Interface mutations in an antibody Fv designed against a conserved protein from Alphaproteobacteria

The binder covers two neighbouring stretches of helix and loop on its target, a conserved protein from Alphaproteobacteria. One presents a short loop followed by glutamine, glutamate and tryptophan side chains, and the other a tyrosine and two adjacent arginines leading into a second loop. All structures and outcomes are computed rather than measured, with each change in binding reflecting how a structure prediction rates that variant's interface.

Target: MDGMTLNDFILQEPIWLRSWLFWLMFINTASILFAFTRQEAHWVLTAWLANLLFMPMLFAEFGYTRILGLSHIVFWTPLLVYLWRRRAGIELRSISGAYLWALFASNGLSLVIDYIDLARYLAGDGALT

Starting design: VH: QVQLVQSGAEVKKPGASVKVSCKAFGYDFLLQYIHWVRQAPGQGLEWVGWISPNNGIANYAQKFQGRVTMTRDTSISTAYMELSRLRSDDTAVYYCAREIGFGDTIDIWGQGTMVTVSS VL: DIQMTQSPSSVSASVGDRVTIACRASESVSSFLNWYQQRPGKAPQLLIYAASNLQSGVPSRFSGSGSGTDFTLTINSLQPEDFATYYCQQDVSPPYTFGGGTKLEIK

Folding the sequences together gives this model.
Amino acid sequence: MDGMTLNDFILQEPIWLRSWLFWLMFINTASILFAFTRQEAHWVLTAWLANLLFMPMLFAEFGYTRILGLSHIVFWTPLLVYLWRRRAGIELRSISGAYLWALFASNGLSLVIDYIDLARYLAGDGALT
Amino acid sequence: QVQLVQSGAEVKKPGASVKVSCKAFGYDFLLQYIHWVRQAPGQGLEWVGWISPNNGIANYAQKFQGRVTMTRDTSISTAYMELSRLRSDDTAVYYCAREIGFGDTIDIWGQGTMVTVSS
Amino acid sequence: DIQMTQSPSSVSASVGDRVTIACRASESVSSFLNWYQQRPGKAPQLLIYAASNLQSGVPSRFSGSGSGTDFTLTINSLQPEDFATYYCQQDVSPPYTFGGGTKLEIK
Repeated sequence: MDGMTLNDFILQEPIWLRSWLFWLMFINTASILFAFTRQEAHWVLTAWLANLLFMPMLFAEFGYTRILGLSHIVFWTPLLVYLWRRRAGIELRSISGAYLWALFASNGLSLVIDYIDLARYLAGDGALT
Repeated sequence: QVQLVQSGAEVKKPGASVKVSCKAFGYDFLLQYIHWVRQAPGQGLEWVGWISPNNGIANYAQKFQGRVTMTRDTSISTAYMELSRLRSDDTAVYYCAREIGFGDTIDIWGQGTMVTVSS
Repeated sequence: DIQMTQSPSSVSASVGDRVTIACRASESVSSFLNWYQQRPGKAPQLLIYAASNLQSGVPSRFSGSGSGTDFTLTINSLQPEDFATYYCQQDVSPPYTFGGGTKLEIK
């Protein structure tokens, strides 16, 4: 286990989980397409960049454990509260609006799991293997 | 320097309409909602609504629904508020204001536009 | 609509005093509560956002506290330039309603 990167651990997971994680990376990174014309996407990108910095710090300190979901919790919880409060201005019938709703749903589903993982970690069940 | 510059004072008769403009300087107009807030003489602040400059979607307080229209012209970084069927109790200073940062917090206000409705 | 009630409606105080202004929401606004200062003849200025965070450039003698329905703005060591009217505002959901205002008069 020494010298294994976070990506090395993820590559050992089932294909459905790897596909889900790729989707999350894709949908959050795609915010750059809208970040300079839409405030909501600007904050999606900001939260994603913060996650990309924080997640490796958690991995370096705690390894491949359920605490890794804390990165999403810290940055996506306030992001989704923000998007929900502004939902009247996010129209589904445009590309950027549909993107923001897809992002909301995707990150929201991830957060449900992330909160469960945090609770399990704090209860002493932190290993992802 | 970030600022919002509003059109000049208006005097109107009851039943008329007024359109107040708000020109933005010093920031990316598309990225920040514009709020409209009014203040009757000697009274408190009253939220009228907001508009998203990106797509033109607006949200109005129920009190103004059906009488207010908020629009924008992105080519000149200008937001507009039009209030129709004016009454004497619409006499107020009308402010535009920019939200800032993460959320709906208003931080930068225009200088205000006095609208006087009198017969 | 969420109704915001401020108290007192006015207060008279001396330079150096500690002044507390209360704001109550008719239903929970969590921490989505802002405070504004309006000097006579001027547009309002943001003092505090998210209940307790000082806006850039606001003196540290201003502080905010509270969550849910009950909030306070505190001015420690009142200064002559603090003569103004103060408003709370919720921004949890539209319409983003303001309190009735508190006029602070310096003796």

Residues are numbered sequentially along each chain, not by an antibody scheme. Binder residues are marked heavy-chain or light-chain, and each variant is made from, and compared with, the best design so far.

1. Heavy-chain E99L with light-chain F32S/D91E is predicted to destabilize the complex greatly. In the starting design, heavy-chain E99 in CDR-H3 forms a salt bridge with target R86, while light-chain F32 lies against target R85 and light-chain D91 holds it by a salt bridge and a backbone hydrogen bond. The variant has no reliable pose, but disturbing the partners of both arginines at once is a plausible cause.

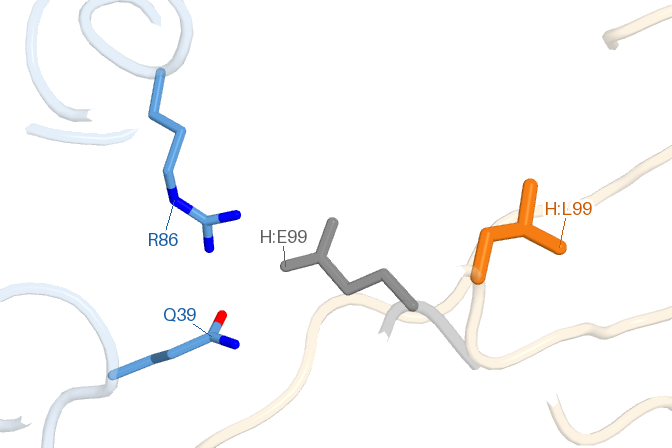
Heavy-chain E99L laid onto the earlier pose near target Q39 and R86, with the old side chain gray, the new one orange and target residues blue. The close-ups each come from a single predicted structure, whose polar contacts are dashed; the discussion ignores those that don't recur across predictions.

2. Heavy-chain Y33F alone is predicted to be very harmful. This CDR-H1 tyrosine hydrogen-bonds to target E40 and rests against target R86. Phenylalanine keeps the ring and lacks only the hydroxyl, yet the binder can no longer be placed with confidence, which suggests that the bond to E40 is an important anchor.

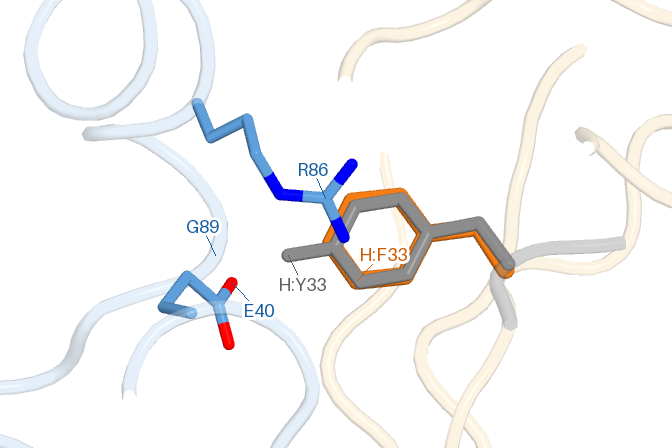
Heavy-chain Y33F with target E40, R86 and G89.

3. For heavy-chain Q32L/Y33D/F102I, the prediction is a much less stable complex. Heavy-chain Q32 originally hydrogen-bonds to target Q39, and heavy-chain F102 in CDR-H3 sits among target W43, P78, L79 and Y82. The new contacts are uncertain. Y33D could suffice as an explanation, since it removes the tyrosine and brings a negative charge toward target E40.

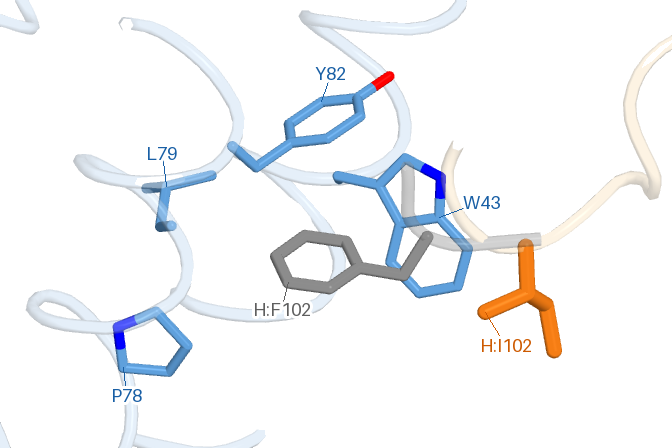
Heavy-chain F102I with target W43, P78, L79 and Y82.

4. Heavy-chain D28F/N55W with light-chain F32Y is predicted to be strongly harmful. Heavy-chain D28 only grazes target F36, whereas heavy-chain N55 in CDR-H2 hydrogen-bonds to target E91 and the backbone of target G89. Tryptophan may be too bulky for that polar site, and the light-chain tyrosine adds a hydroxyl near target R85, but no dependable pose emerges to support either idea.

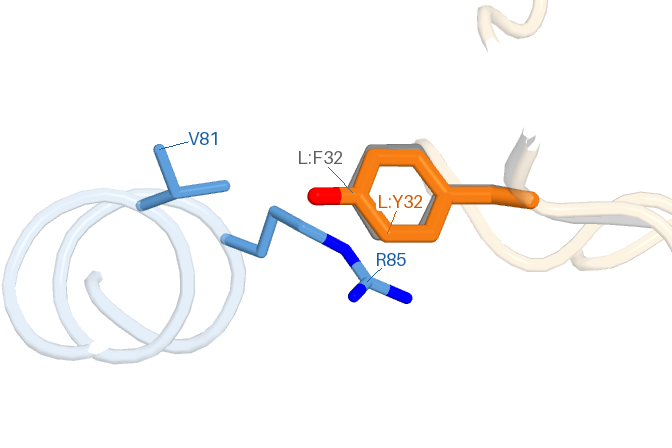
Light-chain F32Y laid onto the earlier pose, beside target V81 and R85.

5. Combining heavy-chain L31T/W50Y with light-chain F32V is predicted to destabilize the complex severely. Heavy-chain L31 covers target F36, T37 and R38, heavy-chain W50 covers target A88 and G89, and light-chain F32 meets target R85. All three replacements are smaller, so lost packing may be why the variant finds no clear position.

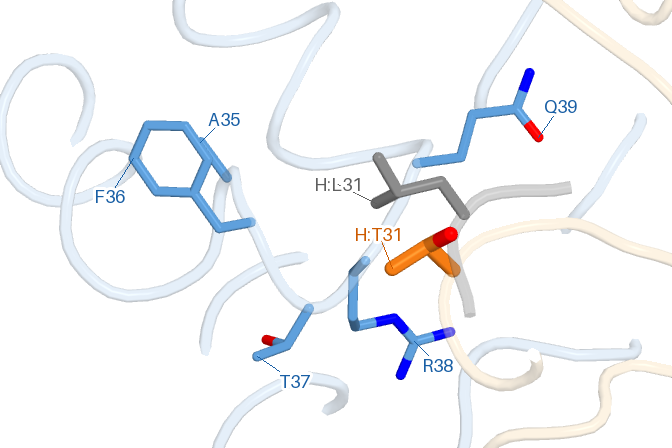
Heavy-chain L31T with the target stretch from A35 to Q39.

6. Heavy-chain Y33F/G101D/D104R is predicted to do great harm, and its pose is unresolved. Before mutation, the backbone of heavy-chain G101 hydrogen-bonds to target Q39 and W43, and heavy-chain D104 forms salt bridges with target R85 and R86. Aspartate could crowd the glycine site and arginine could repel the target's pair, but Y33F is already very damaging by itself, so neither effect is established.

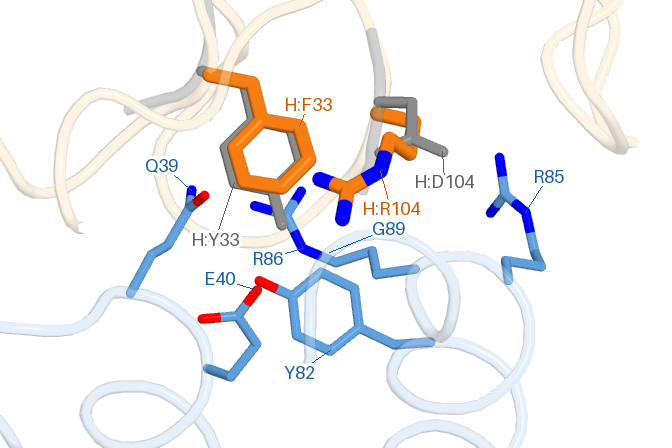
Heavy-chain D104R and Y33F laid onto the earlier pose, with target Q39, E40, Y82, R85, R86 and G89.

7. With heavy-chain Y33K/I57W/D104I, the complex is predicted to be far less stable. The mutations replace the tyrosine that bonds to target E40, enlarge a side chain lying on target G89 and E91, and remove a charge facing target R85 and R86. No trustworthy structure results. Loss of the tyrosine may dominate, leaving the other two mutations hard to judge.

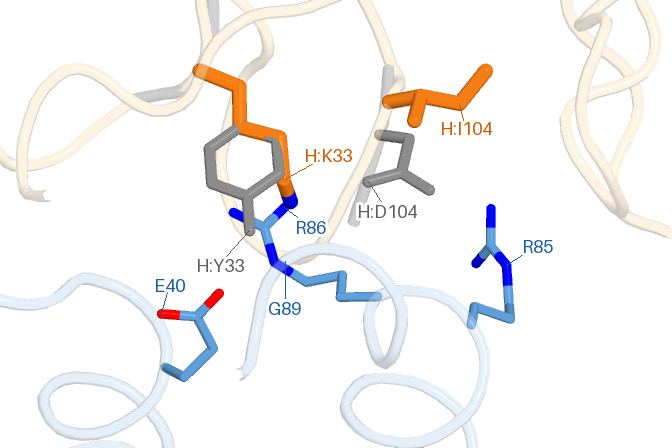
Heavy-chain Y33K and D104I laid onto the earlier pose, with target E40, R85, R86 and G89.

8. Heavy-chain N54E/N55Y/G103D is predicted to be highly destabilizing. The two CDR-H2 asparagines hydrogen-bond to the target backbone, N54 at T37 and N55 at G89, while heavy-chain G103 lightly brushes target Y82 and R86. Longer side chains may be unable to reproduce those bonds, and aspartate may not fit in place of glycine, although the variant's placement is too uncertain to tell.

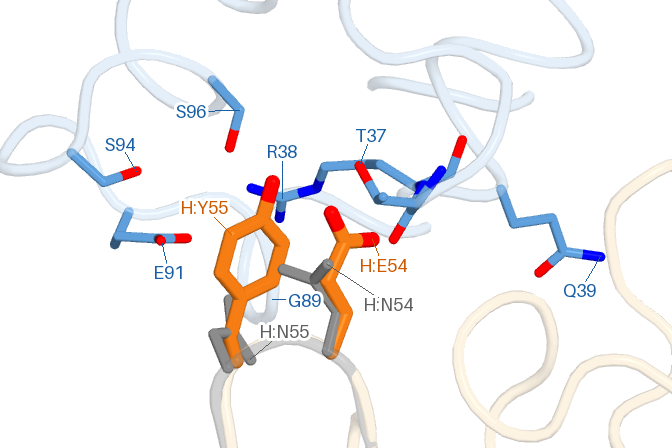
Heavy-chain N55Y and N54E laid onto the earlier pose, with target residues including T37, R38, G89 and E91.

9. Heavy-chain L31Q/N55Y/F102I is predicted to be very harmful. It puts a polar group where leucine lies along target F36 to R38, replaces the amide that bonds to target G89 and E91, and removes the ring beside target W43. Its own contacts cannot be assigned. Heavy-chain N55 is also mutated in variants 4 and 8, making it a suspect, though none of these isolates it.

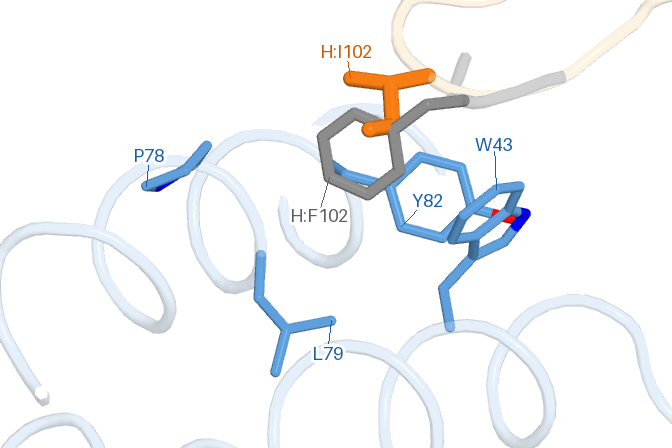
Heavy-chain F102I laid onto the earlier pose, with target W43, P78, L79 and Y82.

10. On its own, heavy-chain Q32L is predicted to be harmless, leaving stability about the same. Leucine lies against target Q39 instead of hydrogen-bonding to it, and heavy-chain F102 loses touch with target L79. The glutamine's bond therefore seems dispensable, which points to the other mutations as the problem in variant 3. The starting design remains the best design so far.

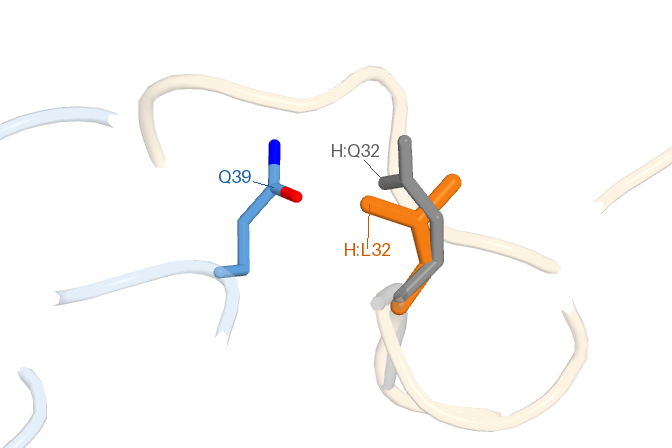
Heavy-chain Q32L with target Q39.

11. Heavy-chain D104L is predicted to stabilize the complex greatly. The salt bridges to target R85 and R86 give way to packing against both arginines and target Y82, and heavy-chain L31 gains a backbone hydrogen bond to target Q39. Arginine has a hydrocarbon stem beneath its charged tip, and these two stems and the tyrosine ring probably make a good seat for leucine. Light-chain D91 and heavy-chain E99 remain available to balance the charges. This variant becomes the best design so far.

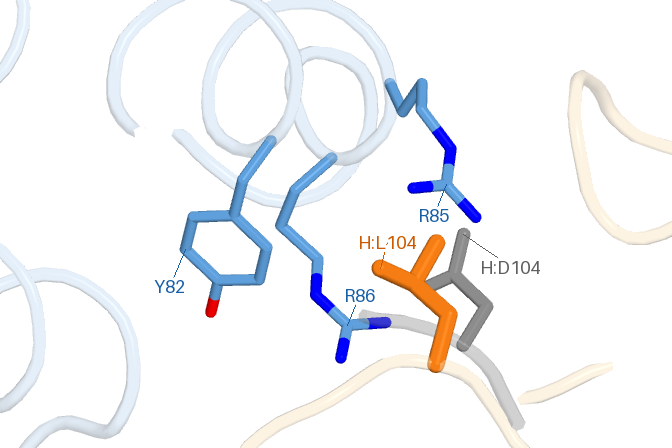
Heavy-chain D104L with target Y82, R85 and R86.

12. Heavy-chain L104E is predicted to be harmful. Glutamate contacts target R85 and forms a salt bridge with it, but gives up leucine's packing on target Y82 and R86. Heavy-chain Q32 and E99 also lose hydrogen bonds to target Q39, while heavy-chain G101 gains a backbone bond to target W43. Both acidic residues thus fare worse than leucine, suggesting that nonpolar coverage is worth more here than another charge pair. Leucine is kept.

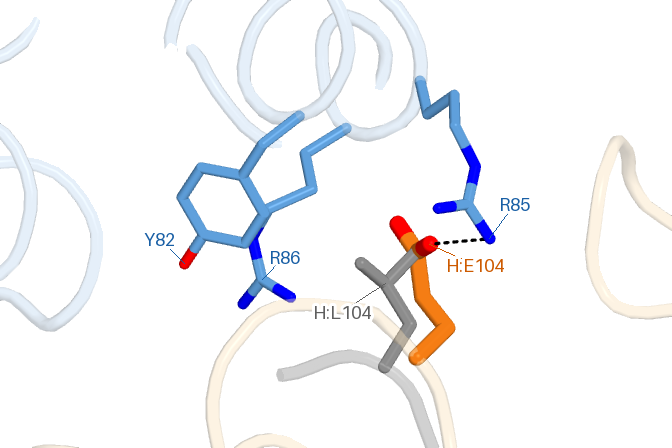
Heavy-chain L104E with target Y82, R85 and R86.

13. Heavy-chain Y33R/N54G with light-chain F32L is predicted to destabilize the complex sharply. In the best design so far, heavy-chain Y33 bonds to target E40 and touches R86, heavy-chain N54 bonds to the target T37 backbone and touches R38, and light-chain F32 spans target V81 and R85. Arginine could in principle pair with E40, but no convincing pose appears, consistent with the earlier losses of this tyrosine.

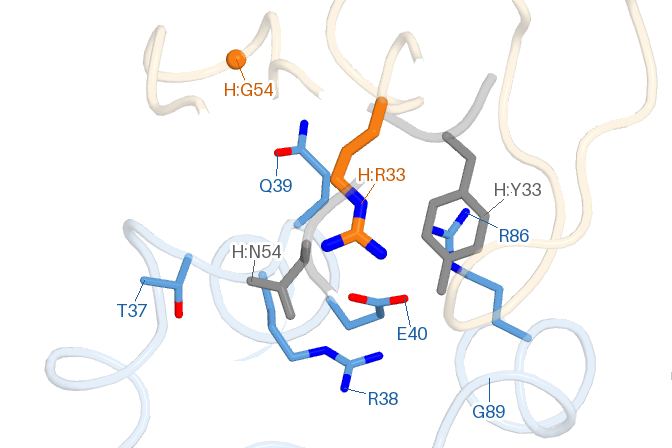
Heavy-chain Y33R and N54G with target T37 to E40, R86 and G89.

14. For heavy-chain N55D with light-chain F32I/V92I, a large destabilization is predicted. Aspartate lacks asparagine's side-chain donor for the target G89 backbone and would put a like charge beside target E91. The light chain also loses its ring over target V81 and R85, whereas light-chain V92 has only a marginal contact with R85 to begin with. The pose is undetermined, and either of the first two mutations could be responsible.

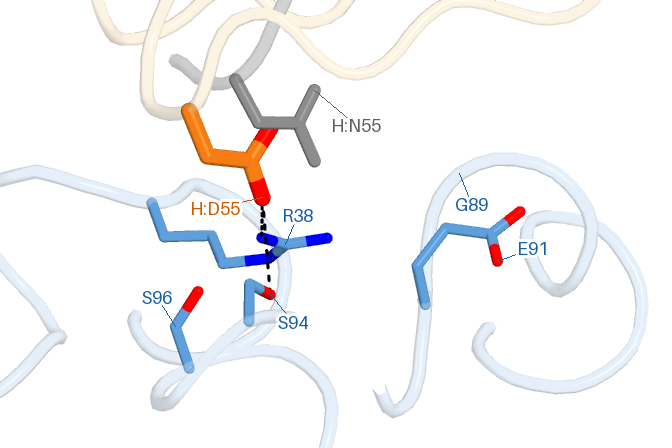
Heavy-chain N55D with target R38, G89, E91, S94 and S96.

15. Heavy-chain D28W/I57L/F102P is predicted to be essentially neutral. Tryptophan turns a glancing contact with target F36 into packing, and leucine covers target G89 and E91 as isoleucine does. Proline meets target W43 and Y82, where phenylalanine in the best design so far meets only W43. Heavy-chain E99 loses its hydrogen bond to target Q39, so gains and losses may cancel. These mutations are not carried forward.

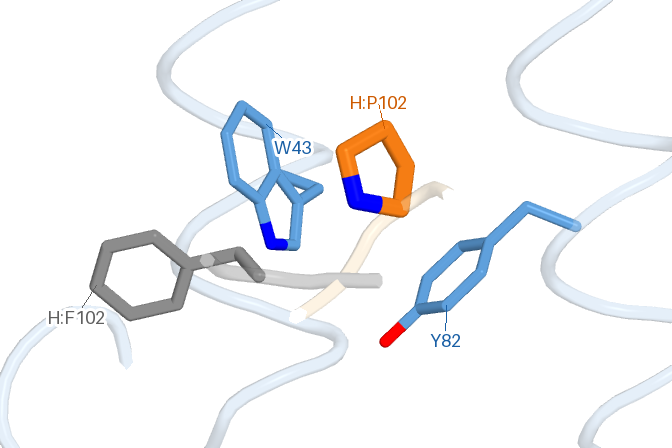
Heavy-chain F102P with target W43 and Y82, the old binder laid onto the new pose.

16. Heavy-chain L30I/Q32H with light-chain P94D is predicted to be helpful. Isoleucine retains leucine's contact with target T37, histidine only skims target Q39 where glutamine hydrogen-bonds to it, and light-chain position 94 has no consistent target contact before or after. A backbone hydrogen bond to Q39 shifts from heavy-chain L31 to heavy-chain Y33. CDR-H1 may settle more favorably, but the contacts do not clearly explain the gain or single out a mutation. All three are retained in the best design so far.

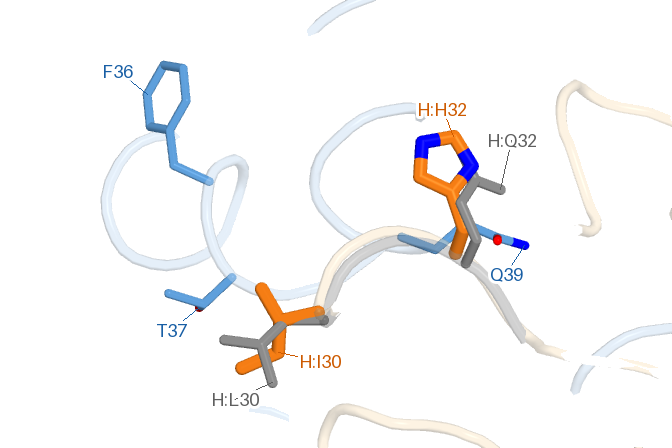
Heavy-chain L30I and Q32H with target F36, T37 and Q39.

17. Heavy-chain W50N/E99N with light-chain F32W is predicted to be severely harmful. Heavy-chain W50 lies across target R86, A88 and G89, and heavy-chain E99 links a hydrogen bond to target Q39 with a salt bridge to R86. The asparagines remove both an aromatic surface and a countercharge from that arginine, while the light-chain tryptophan may crowd target V81 and R85. Without a reliable pose these remain inferences, and the variant is set aside.

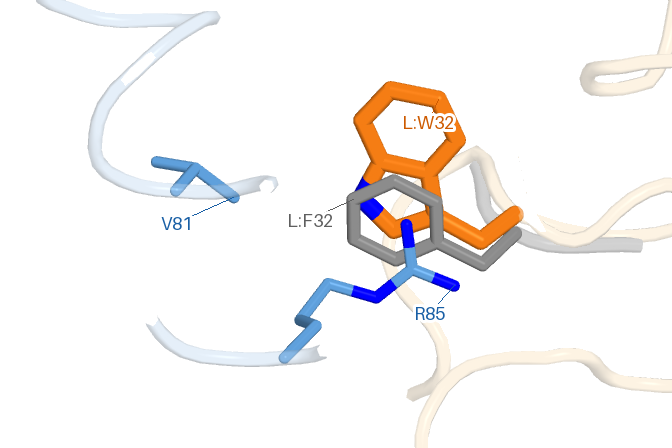
Light-chain F32W laid onto the earlier pose, beside target V81 and R85.

The best design overall is variant 16, which carries heavy-chain L30I/Q32H/D104L and light-chain P94D. Its interface is modelled with confidence, and the complex is predicted to be far more stable than that of the starting design.

Final design: VH: QVQLVQSGAEVKKPGASVKVSCKAFGYDFILHYIHWVRQAPGQGLEWVGWISPNNGIANYAQKFQGRVTMTRDTSISTAYMELSRLRSDDTAVYYCAREIGFGLTIDIWGQGTMVTVSS VL: DIQMTQSPSSVSASVGDRVTIACRASESVSSFLNWYQQRPGKAPQLLIYAASNLQSGVPSRFSGSGSGTDFTLTINSLQPEDFATYYCQQDVSDPYTFGGGTKLEIK

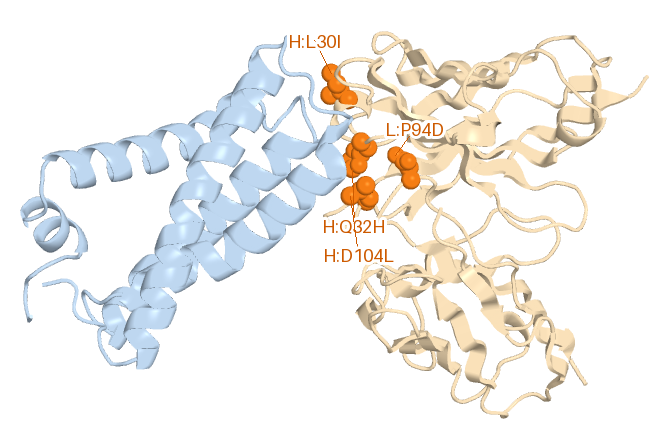
The whole final complex, with the target pale blue, the binder pale orange and the side chains that differ from the start as orange spheres.

The predictions favor a binder that combines packing and charge pairing around target R85 and R86. Single mutations give the clearest preferences: leucine over an acidic residue at heavy-chain 104, against target Y82 and both arginines, and tyrosine at heavy-chain 33, with its hydroxyl on target E40. Acidic heavy-chain E99 and light-chain D91 supply the countercharges, and aromatic heavy-chain W50 and light-chain F32 flank the arginines. On the target loops, heavy-chain L31 provides nonpolar cover and the small amides of heavy-chain N54 and N55 bond to the backbone. Support for these residues is less direct, because they are mutated only in combinations.

There appears to be more freedom at heavy-chain 28, 30, 32 and 57, and heavy-chain 102 can meet target W43 with phenylalanine or, in one combination, proline. The predictions argue against losing the heavy-chain Y33 hydroxyl or returning an acid to heavy-chain 104 simply because arginines are near. More tentatively, they disfavor bulky or acidic replacements for the CDR-H2 asparagines and removal of the arginines' remaining acidic and aromatic partners.